Q: The target is the putative transcription repressor NiaR from Alphaproteobacteria.

Target sequence: MAVSFTMRTSRLLRLLQILRKSRYPVCGRELAQELGTSLRTLYRDIATLQAEGADIEGEPGVGYVLNQGFFLPPLMFSEEEMFALMLGMKWVSRFGDKPLSEASKQIIAKVKRVVPETVLEAVAAIPNGVGNPAEETFTGEDLGDLREAIRRERKLKIRYKNPAGVASERIIWPIAIGYFPNSRVLVGWCEVSEGFRHFRTDRIQFRVQLQDGFPRRRSDLYIEWQNGQSTR

Starting binder: MSKYEEYKKYLEGNKNFRKAYSSLEEALENIPLSEIGQIILILIDEKEGSYVAIFLDSDFEPLGIVEISKEEAEQIFKLFS

In silico complex, binder last:
Amino acid sequence: MAVSFTMRTSRLLRLLQILRKSRYPVCGRELAQELGTSLRTLYRDIATLQAEGADIEGEPGVGYVLNQGFFLPPLMFSEEEMFALMLGMKWVSRFGDKPLSEASKQIIAKVKRVVPETVLEAVAAIPNGVGNPAEETFTGEDLGDLREAIRRERKLKIRYKNPAGVASERIIWPIAIGYFPNSRVLVGWCEVSEGFRHFRTDRIQFRVQLQDGFPRRRSDLYIEWQNGQSTR
Amino acid sequence: MSKYEEYKKYLEGNKNFRKAYSSLEEALENIPLSEIGQIILILIDEKEGSYVAIFLDSDFEPLGIVEISKEEAEQIFKLFS
Repeated sequence: MAVSFTMRTSRLLRLLQILRKSRYPVCGRELAQELGTSLRTLYRDIATLQAEGADIEGEPGVGYVLNQGFFLPPLMFSEEEMFALMLGMKWVSRFGDKPLSEASKQIIAKVKRVVPETVLEAVAAIPNGVGNPAEETFTGEDLGDLREAIRRERKLKIRYKNPAGVASERIIWPIAIGYFPNSRVLVGWCEVSEGFRHFRTDRIQFRVQLQDGFPRRRSDLYIEWQNGQSTR
Repeated sequence: MSKYEEYKKYLEGNKNFRKAYSSLEEALENIPLSEIGQIILILIDEKEGSYVAIFLDSDFEPLGIVEISKEEAEQIFKLFS
């Protein structure tokens, strides 16, 4: 499907693609024919690309080649793939050996260069240690609705069954999800408790995102919650 | 604020950032190819099929951003893959 490029821009990109795919020098006549241009236009296009830093070598009669390393292919991600990458690298930064931990921190920094922290903040604290690896299965439950509620700063109504088996309904301001080996923990400000609470997602009997937003910024709440974790 | 506007506002604060372009063509015409170290395409709206294209220099510093369609994202991916 055609994109909306000028004829010149499309021609320059097409020229790069042809040269990049070829293992051999490509004859100038062949290039011009494939691009639908004159040789004069082709030579101008090559000069333009060379002026922009493309390492194109060649001469009339010999052909042209683009040397390796000019331009890396694009990387394509979904936001979910960026979340998974961030989560994985946070695990490696904590549990990898020193060289891998340092490498993972560099990857985290790169992700933060392109994805807003408000988008990534739904991935909360990664647990301190793997404690009990005996749990082989944990819920594969889709938590995307919780991540979206956090991002949009919308209130959540939940029915929660505590360890004693007592169910209660709560309105919370969800701020993060902790991904632990054996559990998933929703962190939020509970309106009834007037404080931060941690809810195991496997104990949430149902949840509904409300239309109402938080009265406070999620980022401020997260900092407040995080500070409470450190000093206690 | 739209997801695109979140990315745009976030990236505009970077030291080497040039512009939030109105089209992919404008970005490719105004960012010299020799200055681009990487292009990152992120699907930001699965329902509408919207991507951001983020142009980065060789130091992985943002140079520019443009919102593009799924079709545009797939085509630029194919052109440079």

A: Every structure and effect here comes from comparing computed models, not from measurement.

Q: Do the binder mutations Leu24 to Val, Ile42 to Leu and Ser50 to Thr strengthen or weaken the complex?

A: They are predicted to strengthen it, so this mutant becomes the parent. In the first strand, Leu42 trades contact with target Glu79 for Phe77, Ser78 and Met82, a plausibly better setting for a hydrophobic side chain. Val24 still meets target Phe5, and position 50 makes no steady contact either way.

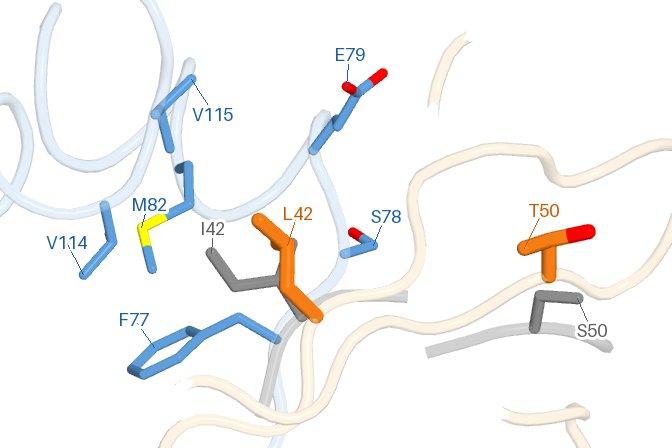
Ile42 to Leu and Ser50 to Thr near target Phe77, Ser78 and Met82, with old side chains gray, new ones orange and target residues blue. Only one of the repeated predictions is pictured each time, with dashes for its possible hydrogen bonds; the text follows the consensus of the predictions, so the two can differ.

Q: Are Lys3 to His, Gly37 to Tyr, Leu41 to Phe and Phe60 to Glu worth making?

A: Probably not; binding is predicted to fall. Glu60 gains a salt bridge to target Lys110 but loses the ring's packing against Arg113, and His3 gives up a salt bridge. Phe41 keeps leucine's contacts, while Tyr37 adds a backbone bond to target Leu72.

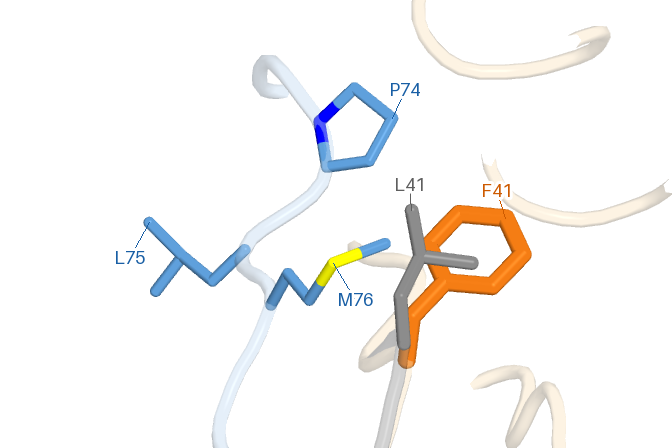
Leu41 to Phe beside target Pro74, Leu75 and Met76.

Q: Suppose someone swaps in Leu56 to Val and Ile76 to Gly. Is that an upgrade?

A: No, a predicted downgrade. The shorter Val56 hardly reaches target Val114, and Gly76 loses target Val3. Glycine may also loosen the third helix.

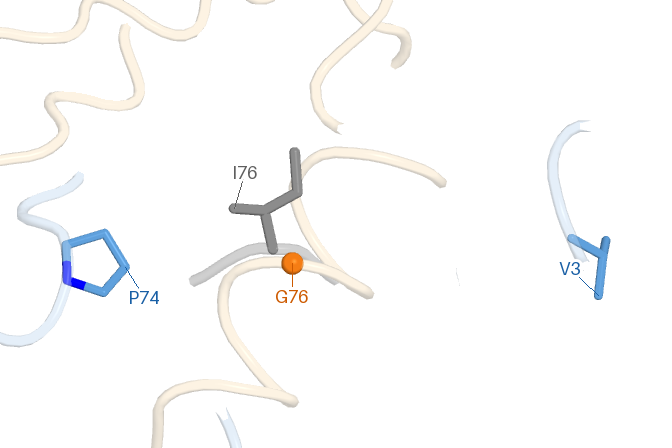
Ile76 to Gly near target Val3 and Pro74.

Q: What do Glu6 to Asp, Leu33 to Arg, Leu41 to Ala and Gln75 to Ser do to the complex?

A: They weaken it sharply in the prediction, leaving no reliable pose. The parent's Leu41 rests on target Pro74 and Met76, and Leu33 on target Phe71. Removing that hydrophobic packing may hurt, as may shortening Glu6 and Gln75, which both hydrogen-bond to the target.

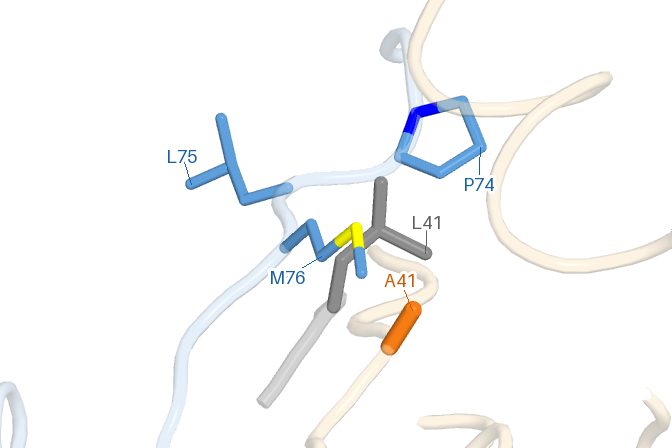
Leu41 to Ala beside target Pro74, Leu75 and Met76.

Q: Is it worth trying Glu6 to Lys, Tyr7 to Leu, Tyr10 to Arg and Gln38 to Ala?

A: Probably not; a large loss is expected. Lys6 forfeits the salt bridge to target Arg151, Leu7 the hydrogen bond to target Glu79, and Ala38 the one to target Pro73's backbone. Arg10 pairs with target Glu117, but no longer packs against Val115 and Pro116.

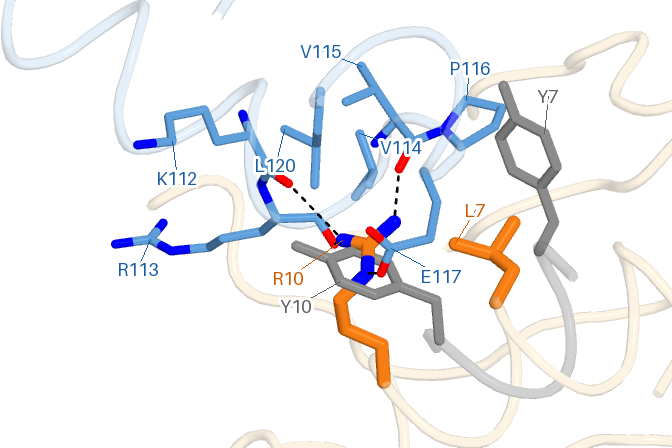
Tyr10 to Arg and Tyr7 to Leu near target Lys112 through Glu117.

Q: Would Tyr10 to His, Tyr51 to Trp and Glu72 to Val be an upgrade?

A: More of a wash in the model, so the parent stays. His10 adds a hydrogen bond to target Val115's backbone, Trp51 keeps target Met76, and Val72 extends from target Val3 to Ser4 and Phe5. Contacts lost elsewhere with target Phe71 and Val114 may offset this.

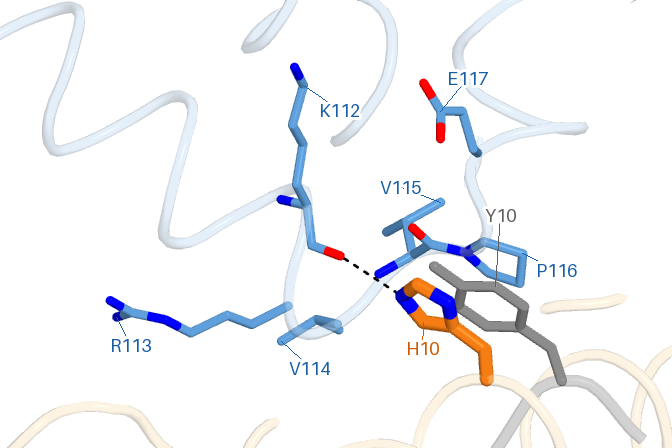
Tyr10 to His beside target Lys112, Val115 and Pro116.

Q: Do Glu25 to Asp and Glu72 to Val strengthen or weaken the complex?

A: They are predicted to strengthen it, and both carry forward. In the second helix, Asp25 keeps glutamate's contacts and adds hydrogen bonds to target Thr6 and Thr9; the shorter acid seems well placed for those hydroxyls. Val72 again lies along target Val3, Ser4 and Phe5.

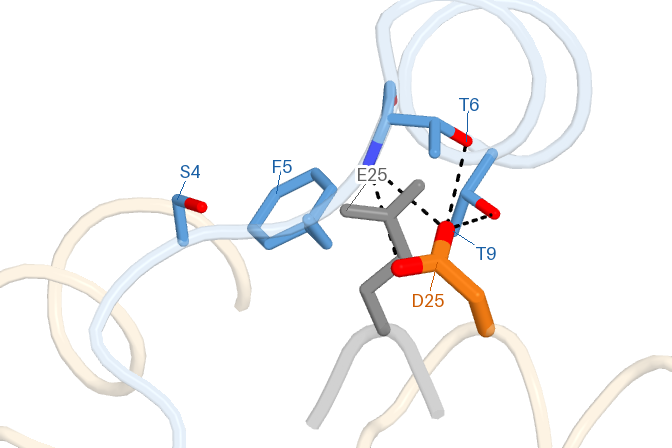
Glu25 to Asp near target Phe5, Thr6 and Thr9.

Q: How about Tyr10 to His, Glu67 to Asp and Phe77 to Arg? Worth it?

A: Not for binding; little change is expected, and the parent stands. His10 again adds its bond to target Val115. Asp67 preserves contact with target Met1 and Ala2, and Arg77 meets target Met76 as phenylalanine does, presumably through its long carbon stem.

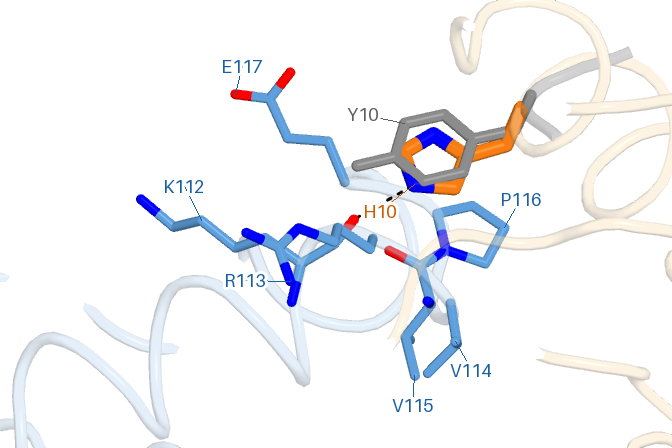
Tyr10 to His near target Lys112 through Glu117.

Q: Suppose Leu11 to Gly, Leu42 to Ile, Val72 to Glu and Gln75 to Glu go in. An upgrade?

A: No, a steep predicted downgrade. Gly11 loses target Val114, and Ile42 leaves target Phe77 and Ser78 for Glu79. Both new glutamates shift from target Phe5 toward Thr9, while Asp25 loses target Thr6, suggesting that the target's N-terminal segment is displaced.

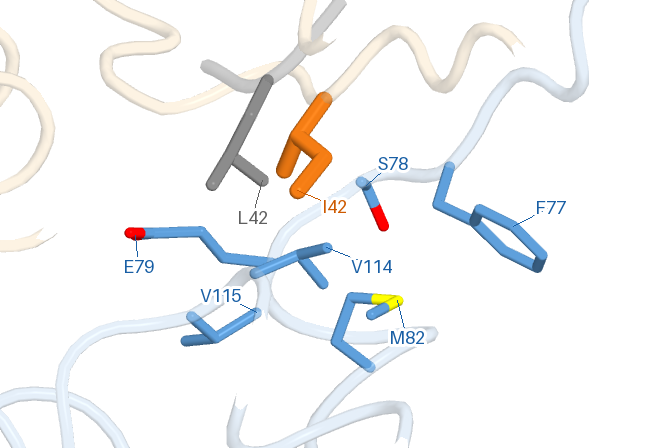
Leu42 to Ile near target Phe77, Ser78, Glu79 and Met82.

Q: Do Lys3 to Ala, Pro32 to Lys, Ile44 to Tyr and Glu67 to Leu help or hurt?

A: They hurt badly, by prediction. Ala3 cannot form lysine's salt bridge to target Glu79. In the third strand, Leu67 loses target Met1 and the backbone bond to Ala2. Positions 32 and 44 only graze the target, before and after.

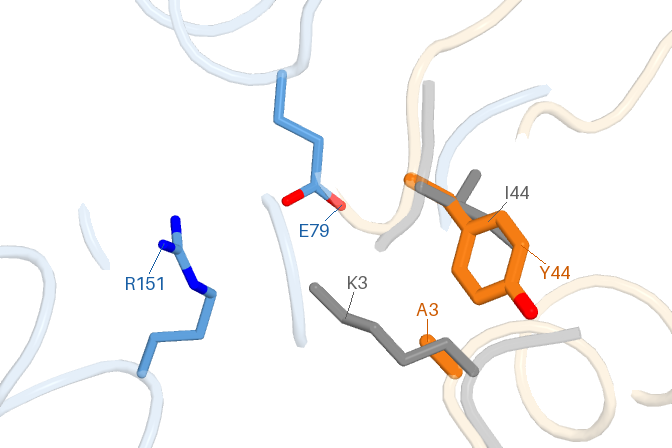
Lys3 to Ala and Ile44 to Tyr near target Glu79 and Arg151.

Q: Are Ile54 to Val and Asp59 to Val worthwhile?

A: Probably not; weaker binding is predicted. One carbon shorter, Val54 loses target Val114, much as Val56 does, suggesting that the second strand needs its reach. Val59 gives up only a faint contact with target Arg113.

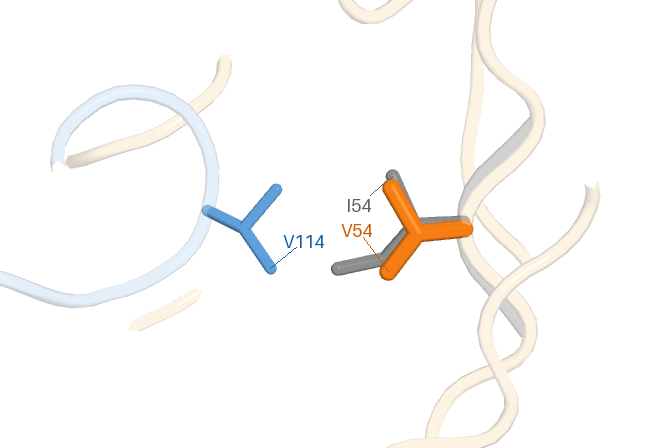
Ile54 to Val beside target Val114.

Q: Would swapping in Lys3 to Glu, Val24 to Glu and Ser69 to Arg be an upgrade?

A: No, a modelled downgrade. Glu3 removes the positive charge near target Arg151 and trades the Glu79 salt bridge for one with Arg152. Glu24 sets an acid against target Phe5. Arg69 loses target Val3 and the backbone bond to Ala2, perhaps through its bulk.

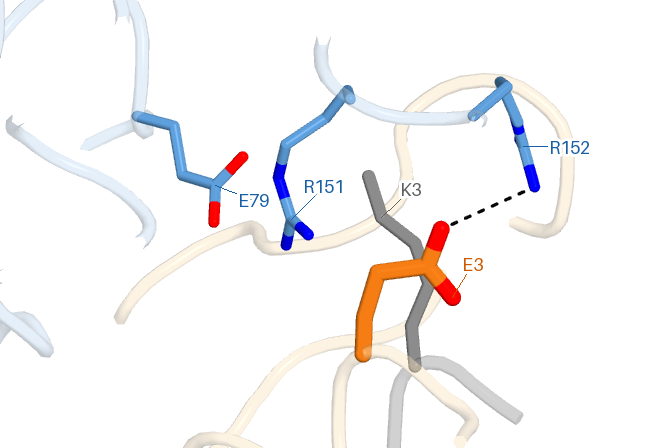
Lys3 to Glu near target Glu79, Arg151 and Arg152.

Q: Do Tyr10 to His, Asn14 to Tyr, Val24 to Leu and Phe77 to Arg strengthen or weaken the complex?

A: They are predicted to strengthen it, giving a new parent. Where the loop's Asn14 makes no steady contact, Tyr14 hydrogen-bonds to target Lys112's backbone and lies against Arg113. His10 adds bonds to the target backbone at Arg113 and Val115, Leu24 restores packing on target Phe5, and Arg77 keeps target Met76. Since His10 and Arg77 also appear in a neutral mutant, Tyr14 and Leu24 are likelier contributors, though neither is isolated.

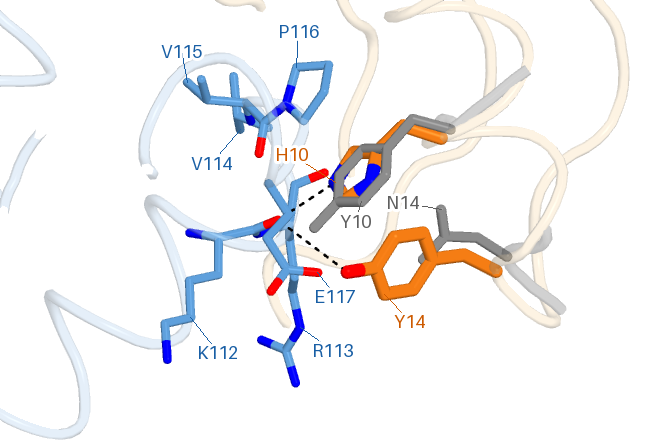
Tyr10 to His and Asn14 to Tyr near target Lys112 through Glu117.

Q: Is a mutant with Glu6 to Lys, Leu33 to Val and Leu41 to Phe worth it?

A: Probably not; binding is expected to drop. Lys6 loses the hydrogen bond to target Thr118, and Val33 the backbone bond to target Glu52. Phe41 keeps its contacts, but Ile39 and Tyr51 lose target Pro74 and Met76, so the ring may crowd them.

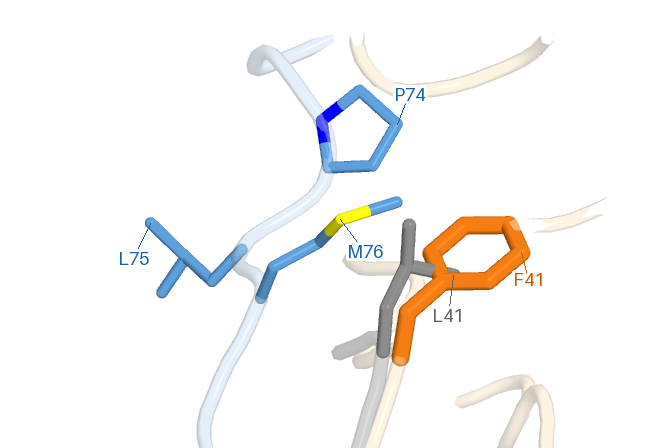
Leu41 to Phe against target Pro74, Leu75 and Met76.

Q: Suppose someone introduces Glu6 to His, Asp25 to Ile, Arg77 to Tyr and Phe80 to Trp. An upgrade?

A: No, a severe predicted downgrade, with no trustworthy pose to inspect. Isoleucine cannot make Asp25's side-chain bonds to the target threonines. Tryptophan may overfill Phe80's site among target Leu13, Gln17, Phe71, Pro73 and Pro74.

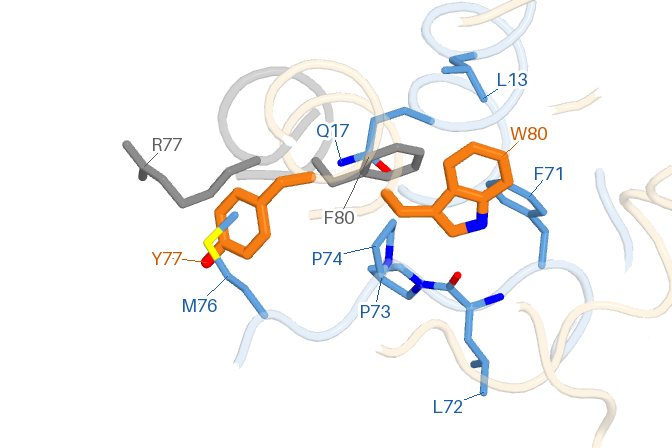
Phe80 to Trp and Arg77 to Tyr, overlaid on the parent's pose near target Leu13, Phe71, Pro74 and Met76.

Q: Do Lys3 to His, Thr50 to Glu, Tyr51 to Ile and Phe80 to Leu strengthen or weaken the complex?

A: They are predicted to weaken it greatly. The smaller Leu80 keeps target Phe71 and Pro74 but loses Leu13, Gln17 and Pro73. His3 drops target Glu79 and Glu50 drops target Met1, while Ile51 still touches target Met76.

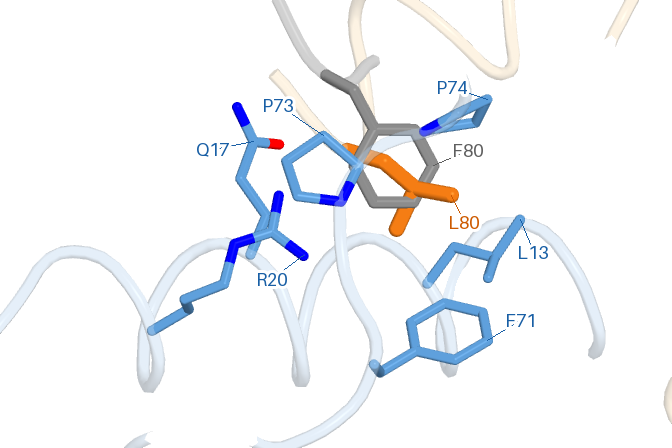
Phe80 to Leu among target Leu13, Gln17, Phe71 and Pro74.

Q: Which design comes out best?

A: The mutant that introduces Tyr14, with predicted binding far better than the start's. Its net mutations are His10, Tyr14, Asp25, Leu42, Thr50, Val72 and Arg77.

Final binder: MSKYEEYKKHLEGYKNFRKAYSSLDEALENIPLSEIGQIILLLIDEKEGTYVAIFLDSDFEPLGIVEISKEVAEQIRKLFS

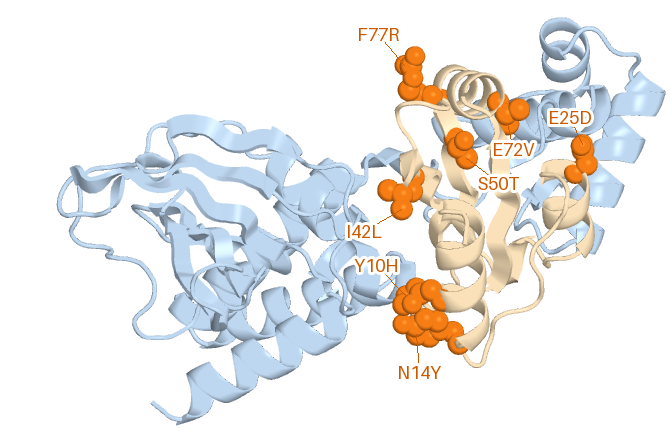
The final complex, with the target pale blue, the binder pale orange and side chains that differ from the start as orange spheres.

Q: What does this target want from a binder?

A: The predictions favor a strand whose backbone pairs with target Leu75, Phe77 and Glu79 through binder positions 39, 41 and 43, with leucines at 41 and 42. Around it, they favor Phe80 between target Leu13 and Pro74, and Ile54 and Leu56 reaching target Val114. The target's N-terminal segment suits a hydrophobic Leu24 and Val72, a short acid at 25, and backbone bonds from 67 and 69. Lys3 and Tyr7 engage target Glu79, Glu6 bonds to target Thr118, and polar rings at 10 and 14 bond to the target backbone around Lys112.

The models argue against shortening those hydrophobic side chains, resizing 41 or 80, introducing helical glycines, and removing the charges at 3 and 6. Because mutations always come in groups, each single-position preference is an inference.